How does a binder grip a patch whose greasy side chains lie among charged ones? This site, on subunit IIB of a PTS sugar transporter from Lactobacillales, sets leucines, an isoleucine and an alanine beside lysines and glutamates, across helices, loops and a strand. A binder has to cover the hydrocarbon without burying a charge that lacks a partner. Every structure and outcome here is a computer prediction, untested by experiment.

The target sequence is MIKIRLICAMGMSTSMVVQKMREAADQLGLKADIAAQSETAFEEQGETVDLLLLGPQIGHLLAPLQERYRDAGFPIAVIDLMDYGMLNGEKILKDGLALIEEAK

The starting binder, a nanobody, is QVQLVESGGGLVQAGGSLRLSCGASGTISRIILMGWYRQASGKQRELVASIYLDDSANYADSVKGRFTISRDNAKNTVYLQMNSLKPEDTAVYYCKAYRYRRRTVNDYWGQGTQVTVSS

Modelled complex:
Amino acid sequence: MIKIRLICAMGMSTSMVVQKMREAADQLGLKADIAAQSETAFEEQGETVDLLLLGPQIGHLLAPLQERYRDAGFPIAVIDLMDYGMLNGEKILKDGLALIEEAK
Amino acid sequence: QVQLVESGGGLVQAGGSLRLSCGASGTISRIILMGWYRQASGKQRELVASIYLDDSANYADSVKGRFTISRDNAKNTVYLQMNSLKPEDTAVYYCKAYRYRRRTVNDYWGQGTQVTVSS
């Protein structure tokens, strides 16, 4: 099961993006655990994931988070602003799958 | 380019079995997910079964316990073993593959194979 976590600063759109990504995973026949969390909750859990995605509004956290998780082995990326705004869950998921495979 | 070729379709009586094969050729490296979809006349295409890189499989509820998806050691061919076939399983069955490259995943479809289950 692929585990993907999203961190977004604020988000009436966050739950919609997660829902669209889950719908896309179902259509692909992909077993995936996709959820949103606060940055604090993600850090406190210490849980390993396959991919961490950042909402475009917090793109400035990319570099600090990449440094913090340098040895963790999972990719971190910022969701494209257009894809996020259009709720393009399929594209976000497919781009994420490519990142996961490239990190292996 | 990835080319997908389905085979094994045909006419079978209810309660019977068929085995579908889907062979991938062309630029087949980095295929990460393969699956079978079906489309009955006048209906939307639906997922039947899929298999991921780690051999984990997912099935539509309507086929669980009757259909089994698998792949060969080369990971270039996927199979759908269809048992206890029902007239409701009559459809064109399509193979689909998802291939990653760079920062994206592309989908490829086969041309389909007809499965007809007579009562």

Residues are numbered sequentially along each chain, without an antibody numbering scheme. Substitutions are always in the binder, and each trial builds on the best design so far and is compared with it.

What do Y52W, A57E and R101Y do together? In CDR2, Y52 lies against the target's I2 and L30 and hydrogen-bonds to its E101, while A57 makes a backbone hydrogen bond to target K31. The binder's R101 has no lasting contact. The variant comes out far behind in the prediction, with no reliable placement on the target. Tryptophan may be too bulky for the tyrosine's spot, but any of the substitutions could be responsible.

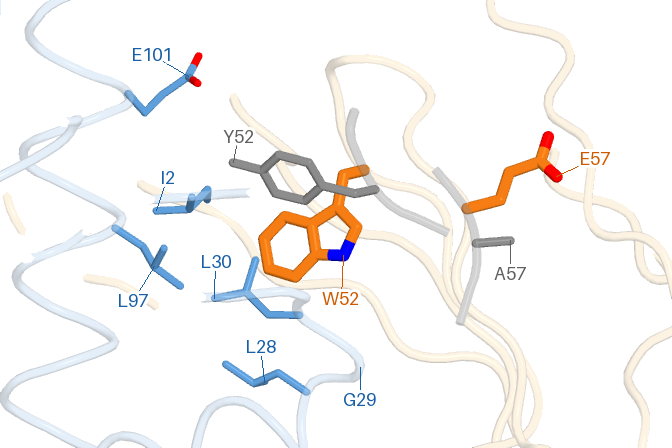
Y52W and A57E near target I2, L30 and E101, with old side chains gray, new ones orange and target residues blue. Throughout, dashed lines are the polar contacts of just the one model drawn; the text goes by what most predictions agree on, which may be fewer bonds.

How does N58V fare? This CDR2 asparagine rests against the target's K31. The modelled interaction gets stronger, and V58 is kept. Valine meets both G29 and K31 of the target, while the binder's S50 gains a hydrogen bond to the backbone of target L28 and its R103 settles against target E102. A small nonpolar branch probably suits the exposed glycine and the lysine's hydrocarbon stem better than an amide does.

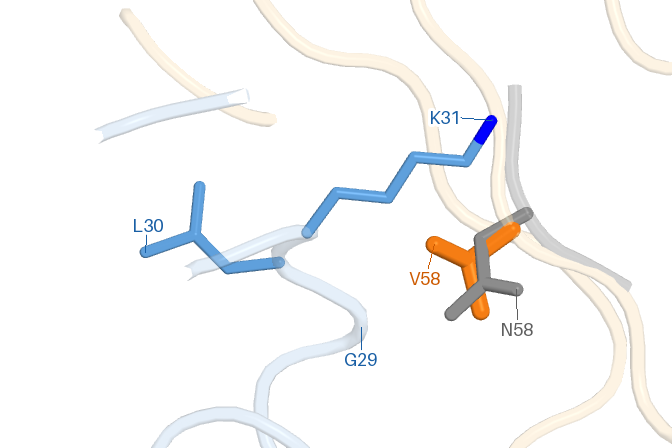
N58V beside target G29, L30 and K31.

What about Y52F, which removes a hydroxyl? The tyrosine now touches the target's I2 and L30, without its earlier hydrogen bond. The variant ranks about the same, so Y52 stays. Phenylalanine keeps both contacts, although binder S50 loses its bond to target L28. The ring seems to matter more than the hydroxyl.

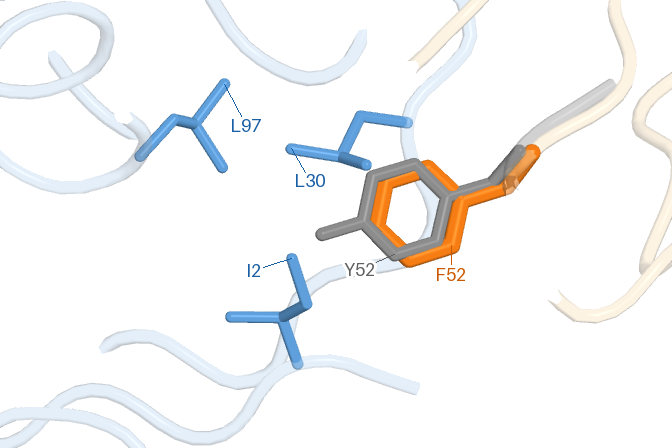
Y52F beside target I2, L30 and L97.

What happens with Y98L and Y100F in CDR3? Y98 touches the target's L28, and Y100 lies across its A98, E101 and E102. The pair is predicted to bind better and is carried forward. Both new residues keep those partners, and binder S50 loses its bond to target L28. Shedding hydroxyls may make these side chains easier to bury, though neither substitution can be credited alone.

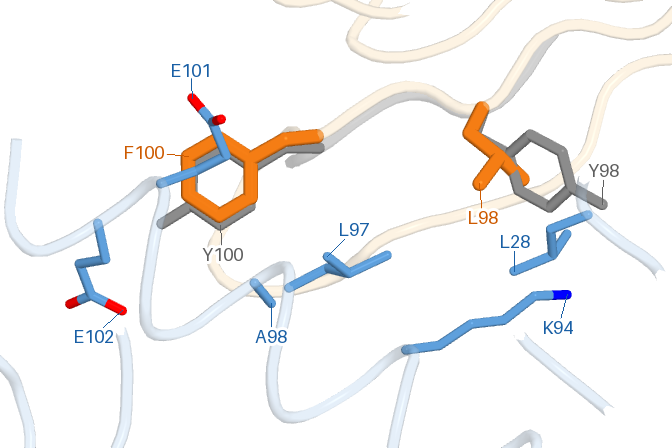
Y98L and Y100F near target L28, A98, E101 and E102.

Does T104R make a difference? This CDR3 threonine only grazes the target's A98. The prediction is essentially unchanged, and the substitution is set aside. Arginine makes the same faint contact, so it probably sits too far out to contribute.

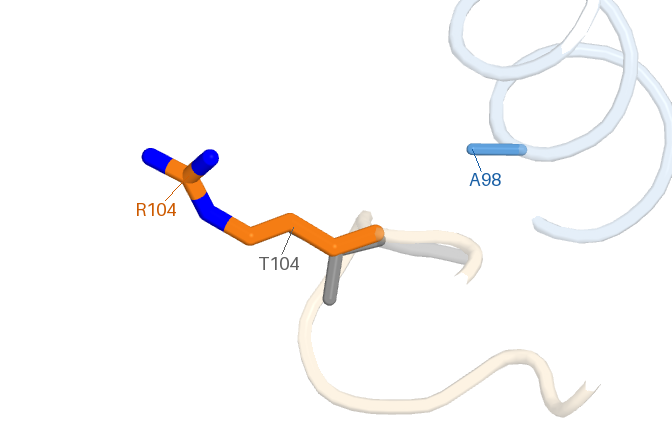
T104R near target A98.

And L98R? The binder's L98 sits against the target's L28. The modelled interaction gets far weaker, and the variant has no dependable pose. Tyrosine and leucine both fit here, so the likely trouble is a positive charge pushed against a greasy patch, close to target K94.

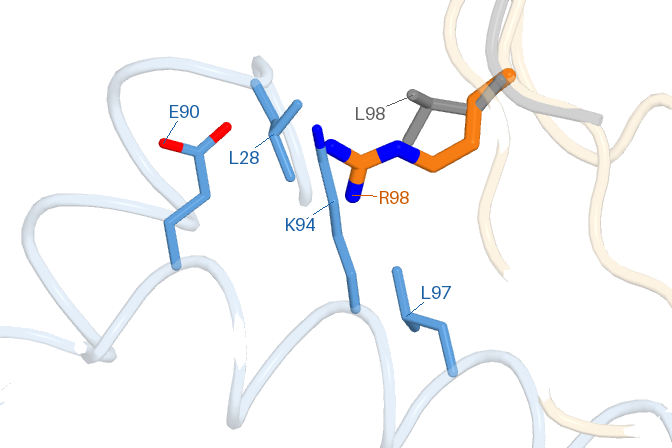
L98R, overlaid on the earlier pose, near target L28, E90, K94 and L97.

What follows from D54I, A57F and V105D? D54 brushes the target's M1, A57 bonds to its K31 through the backbone, and V105 in CDR3 covers its K94, L97 and A98. This design ranks far worse. F57 keeps the backbone bond, but I54 and D105 hold no steady contact. The binder's F100 reaches target L97, while its I32 loses that residue and its R103 loses a salt bridge to target E102. A carboxylate replacing valine on a largely nonpolar surface is a plausible cause, though it is not tested alone.

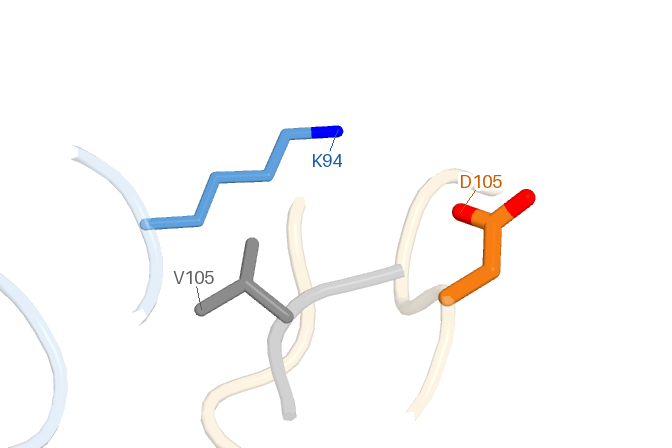
V105D near target K94, with the old binder overlaid on the new pose.

How do S50G, S56I and A57I play out in CDR2? S50 touches the target's G29 and hydrogen-bonds to its backbone, S56 skims target K31, and A57 has its backbone bond there. The design is predicted to bind far worse, and no trustworthy complex emerges. Glycine removes the serine's hydroxyl and loosens the chain, which may undo an anchor, but the isoleucines could share the blame.

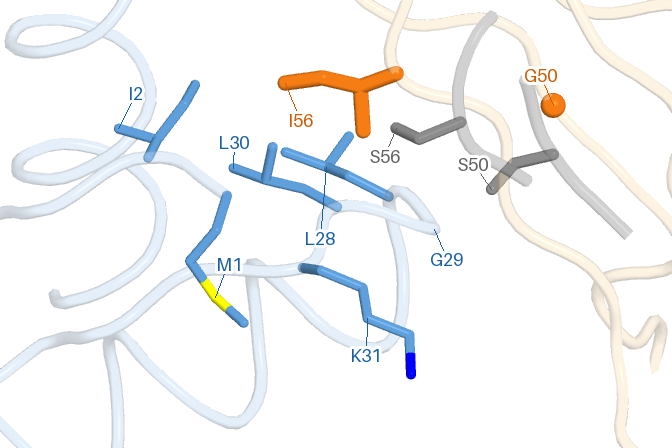
S50G and S56I near target G29, L30 and K31.

What comes of L33F, Y52L and F100D? L33 in CDR1 touches the target's L28, Y52 its I2 and L30, and F100 its A98, E101 and E102. The variant falls far behind in the prediction and finds no convincing position. Aspartate would face two glutamates where a ring used to lie, so repulsion is a reasonable suspect, alongside the reshaping of two other nonpolar contacts.

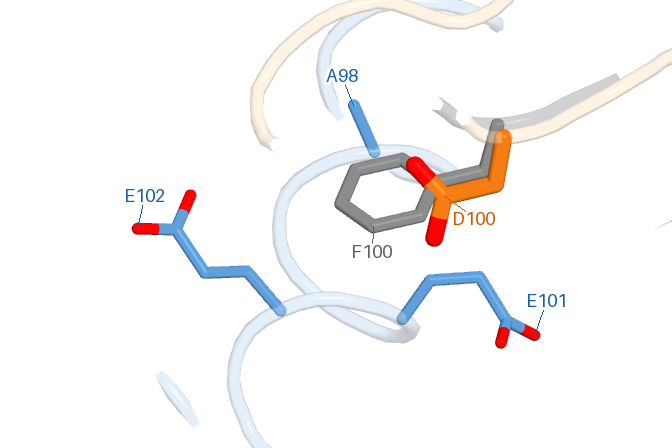
F100D, overlaid on the earlier pose, near target A98, E101 and E102.

What is the effect of L53Y, K96S and R103L? L53 lightly touches the target's E101 and K104, and K96 its L28. R103 in CDR3 lies along target E102 and forms a salt bridge with it. The modelled interaction becomes far weaker. Y53 hydrogen-bonds to target K104 and binder R30 pairs with target E101, but S96 loses contact, and L103 touches target E102 without balancing its charge. That missing salt bridge may outweigh the gains.

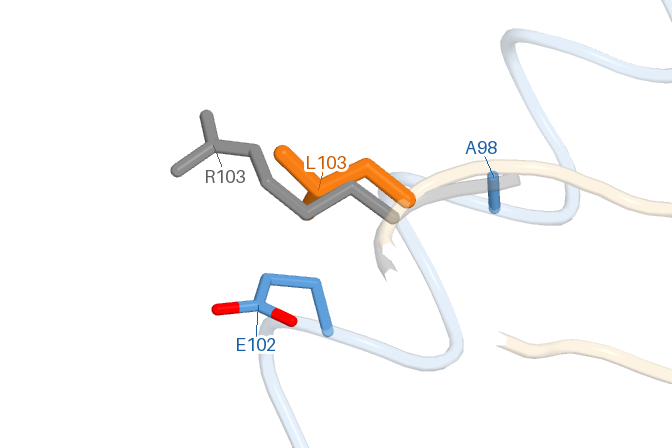
R103L beside target A98 and E102.

How do I28G and I32L compare in CDR1? The binder's I28 has no regular partner, while its I32 meets the target's L97 and E101. The design comes out level in the prediction and is not adopted. The new glycine makes no steady contact either, and L32 retains only target E101, suggesting that this position's contact with L97 is dispensable.

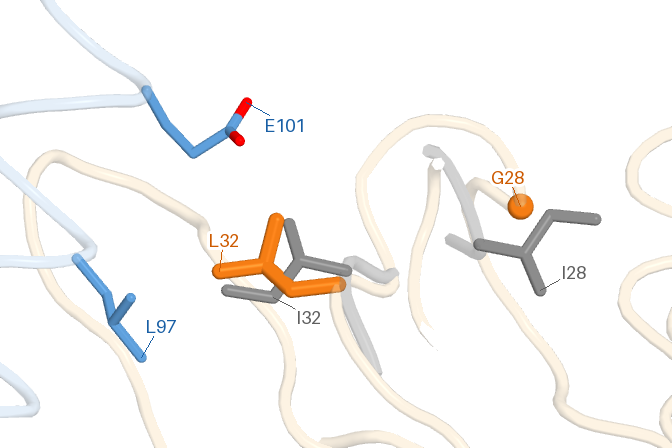
I28G and I32L, with target L97 and E101.

What about R30Y with R103V? The binder's R30 just reaches the target's E101, and R103 has its salt bridge to target E102. The variant ranks far worse. Y30 has no lasting contact, and V103 only brushes target D95, A98 and E102. Binder Y52 regains its bond to target E101, while V105 loses target L97. Both replacements of R103 accompany large setbacks, which suggests that this acidic stretch favors a positive partner, though neither is made alone.

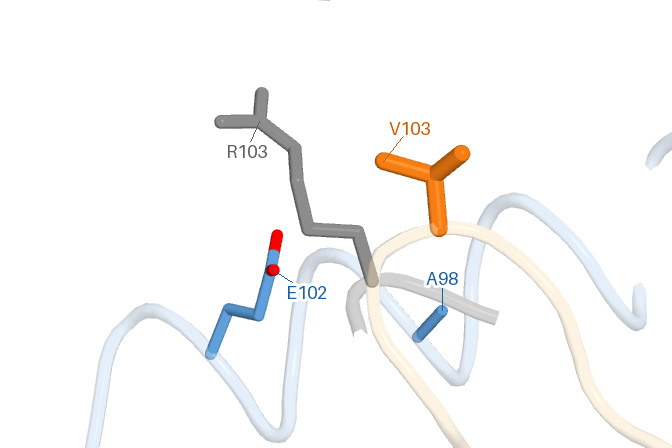
R103V near target A98 and E102.

What does I32L do by itself? The isoleucine touches the target's L97 and E101. Predicted binding hardly moves, so I32 stays. Leucine again keeps only E101, and binder R30 gains a salt bridge to that glutamate, perhaps offsetting the lost contact.

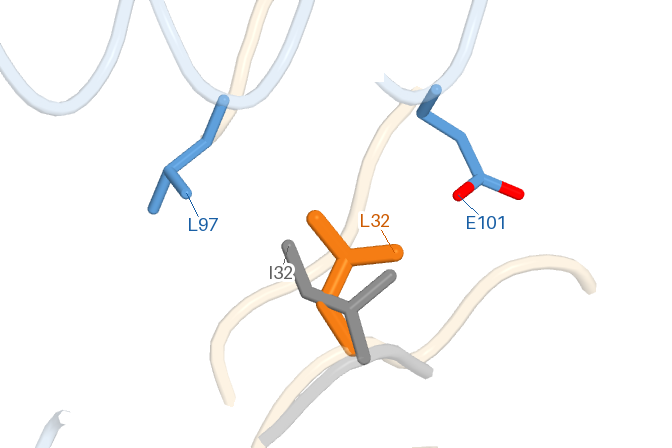
I32L beside target L97 and E101.

And if I28G and I32L come with R99I? Of the old residues, only I32 has steady contacts, with the target's L97 and E101. This combination comes out ahead in the prediction and becomes the best design so far. L32 touches target E101, and binder R30 forms a salt bridge to it while also nearing the like charge of target K104. The CDR1 pair made no difference earlier, which points to R99I, at least in this setting. I99 has no steady contact, so an indirect effect on the shape of CDR3 is only a guess.

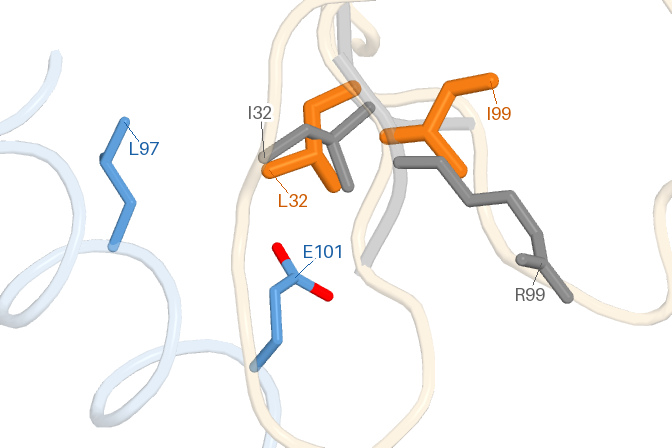
I32L and R99I, with target L97 and E101.

What do S56D, A57I and T104R bring? S56 and T104 graze the target's K31 and A98 respectively, and A57 has its backbone bond to K31. The modelled interaction stays about as strong, and none is kept. D56 hydrogen-bonds to the backbone of target M1, I57 preserves the bond to K31, and binder L33 shifts from target L28 to L30. R104 pairs with target D95 but also approaches target K91, so attraction and repulsion may cancel.

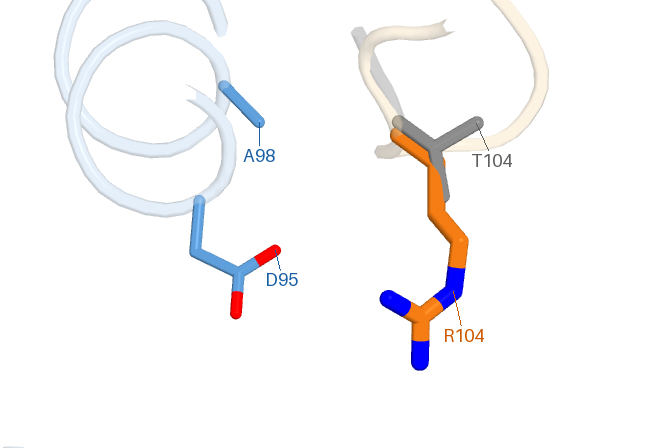
T104R near target D95 and A98.

What if S56D and A57I are joined by L53S? L53 skims the target's E101 and K104, while S56 and A57 sit by its K31 as before. The design ranks about equally and is set aside. S53 loses contact, D56 again bonds to target M1, and I57 keeps its backbone bond. Binder R30 gains a bond to the backbone of target E101 and moves away from target K104. These CDR2 side chains appear fairly interchangeable, which casts more suspicion on S50G in the earlier trial.

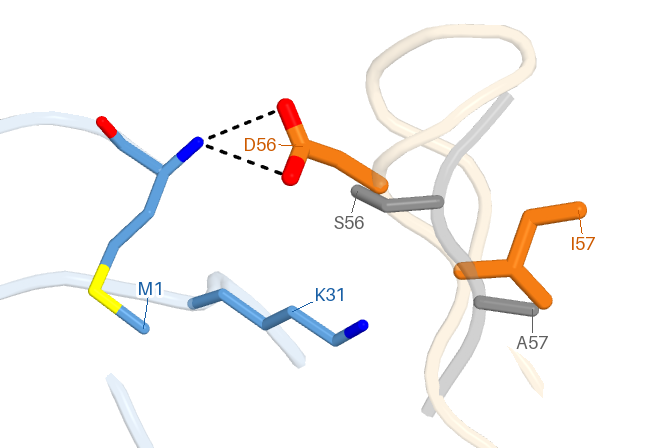
S56D and A57I near target M1 and K31.

How does the set S29G, S56D and T104R do? The binder's S29 has no stable contact, and S56 and T104 sit at the fringes of target K31 and A98. The variant is predicted to bind better, and all three are carried forward. The new residues touch the target no more than the old ones did. Binder S50 regains its bond to target L28, while A57 loses its bond to K31. These contacts do not clearly explain the gain.

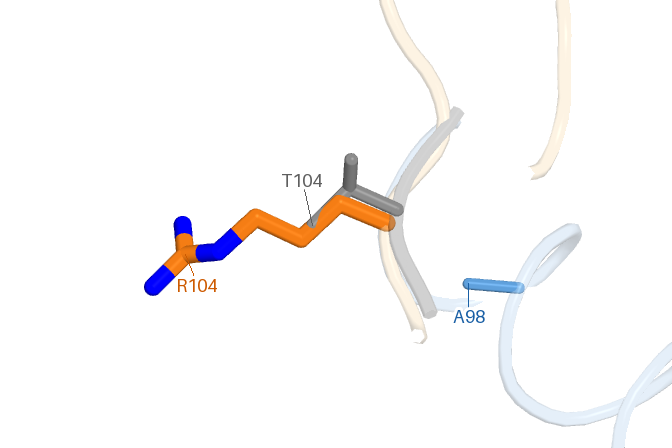
T104R beside target A98.

What happens with Y52L and D56P? Y52 spans the target's I2 and L30, and D56 brushes its K31. The modelled interaction gets weaker, so neither is adopted. L52 reaches only L30, and P56 has no steady contact. Binder L33 slides from target L28 to L30, and S50 loses its bond to L28. Leucine may be too small to span what tyrosine and phenylalanine both cover, though proline could also distort the loop.

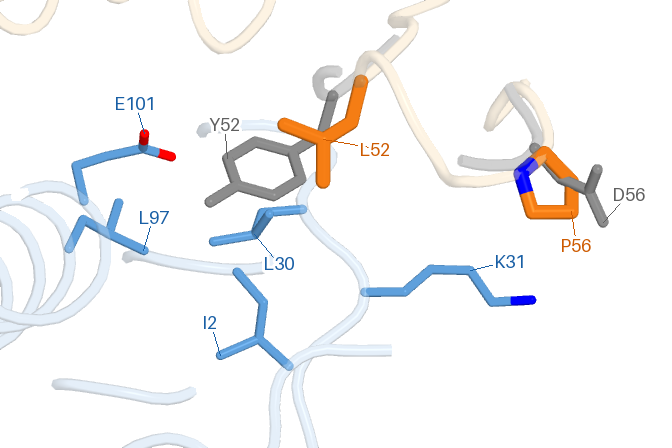
Y52L and D56P near target I2, L30 and K31.

The best design overall carries I28G, S29G, I32L, S56D, N58V, Y98L, R99I, Y100F and T104R. It ranks far better than the start, and its interface is predicted with confidence.

Its sequence is QVQLVESGGGLVQAGGSLRLSCGASGTGGRILLMGWYRQASGKQRELVASIYLDDDAVYADSVKGRFTISRDNAKNTVYLQMNSLKPEDTAVYYCKALIFRRRRVNDYWGQGTQVTVSS

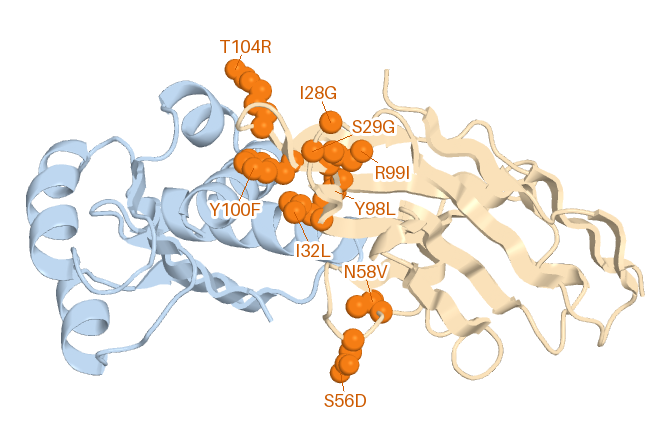
The final complex, with the target pale blue, the binder pale orange and side chains that differ from the start as orange spheres.

So what does this target want from a binder? The predictions favor nonpolar cover at the center: leucines at binder positions 33 and 98 against target L28, valine at 58 over target G29 and K31, and valine at 105 over target K94, L97 and A98. They favor a tyrosine or phenylalanine ring at 52 across target I2 and L30, and phenylalanine at 100 along target A98, E101 and E102.

Polar partners surround this core. The binder's Y37 and S50 hydrogen-bond to the backbone of target Q27 to G29, its R30 and R103 pair with target E101 and E102, and its D107 pairs with target K94. Binder positions 56, 57 and 104 are more forgiving, and extra polar contacts from 56 and 104 bring no evident gain. The clearest thing to avoid is arginine at 98. On the less certain evidence of combined substitutions, the predictions also disfavor aspartate at 100 or 105, leucine or tryptophan at 52, and the loss of S50 or R103.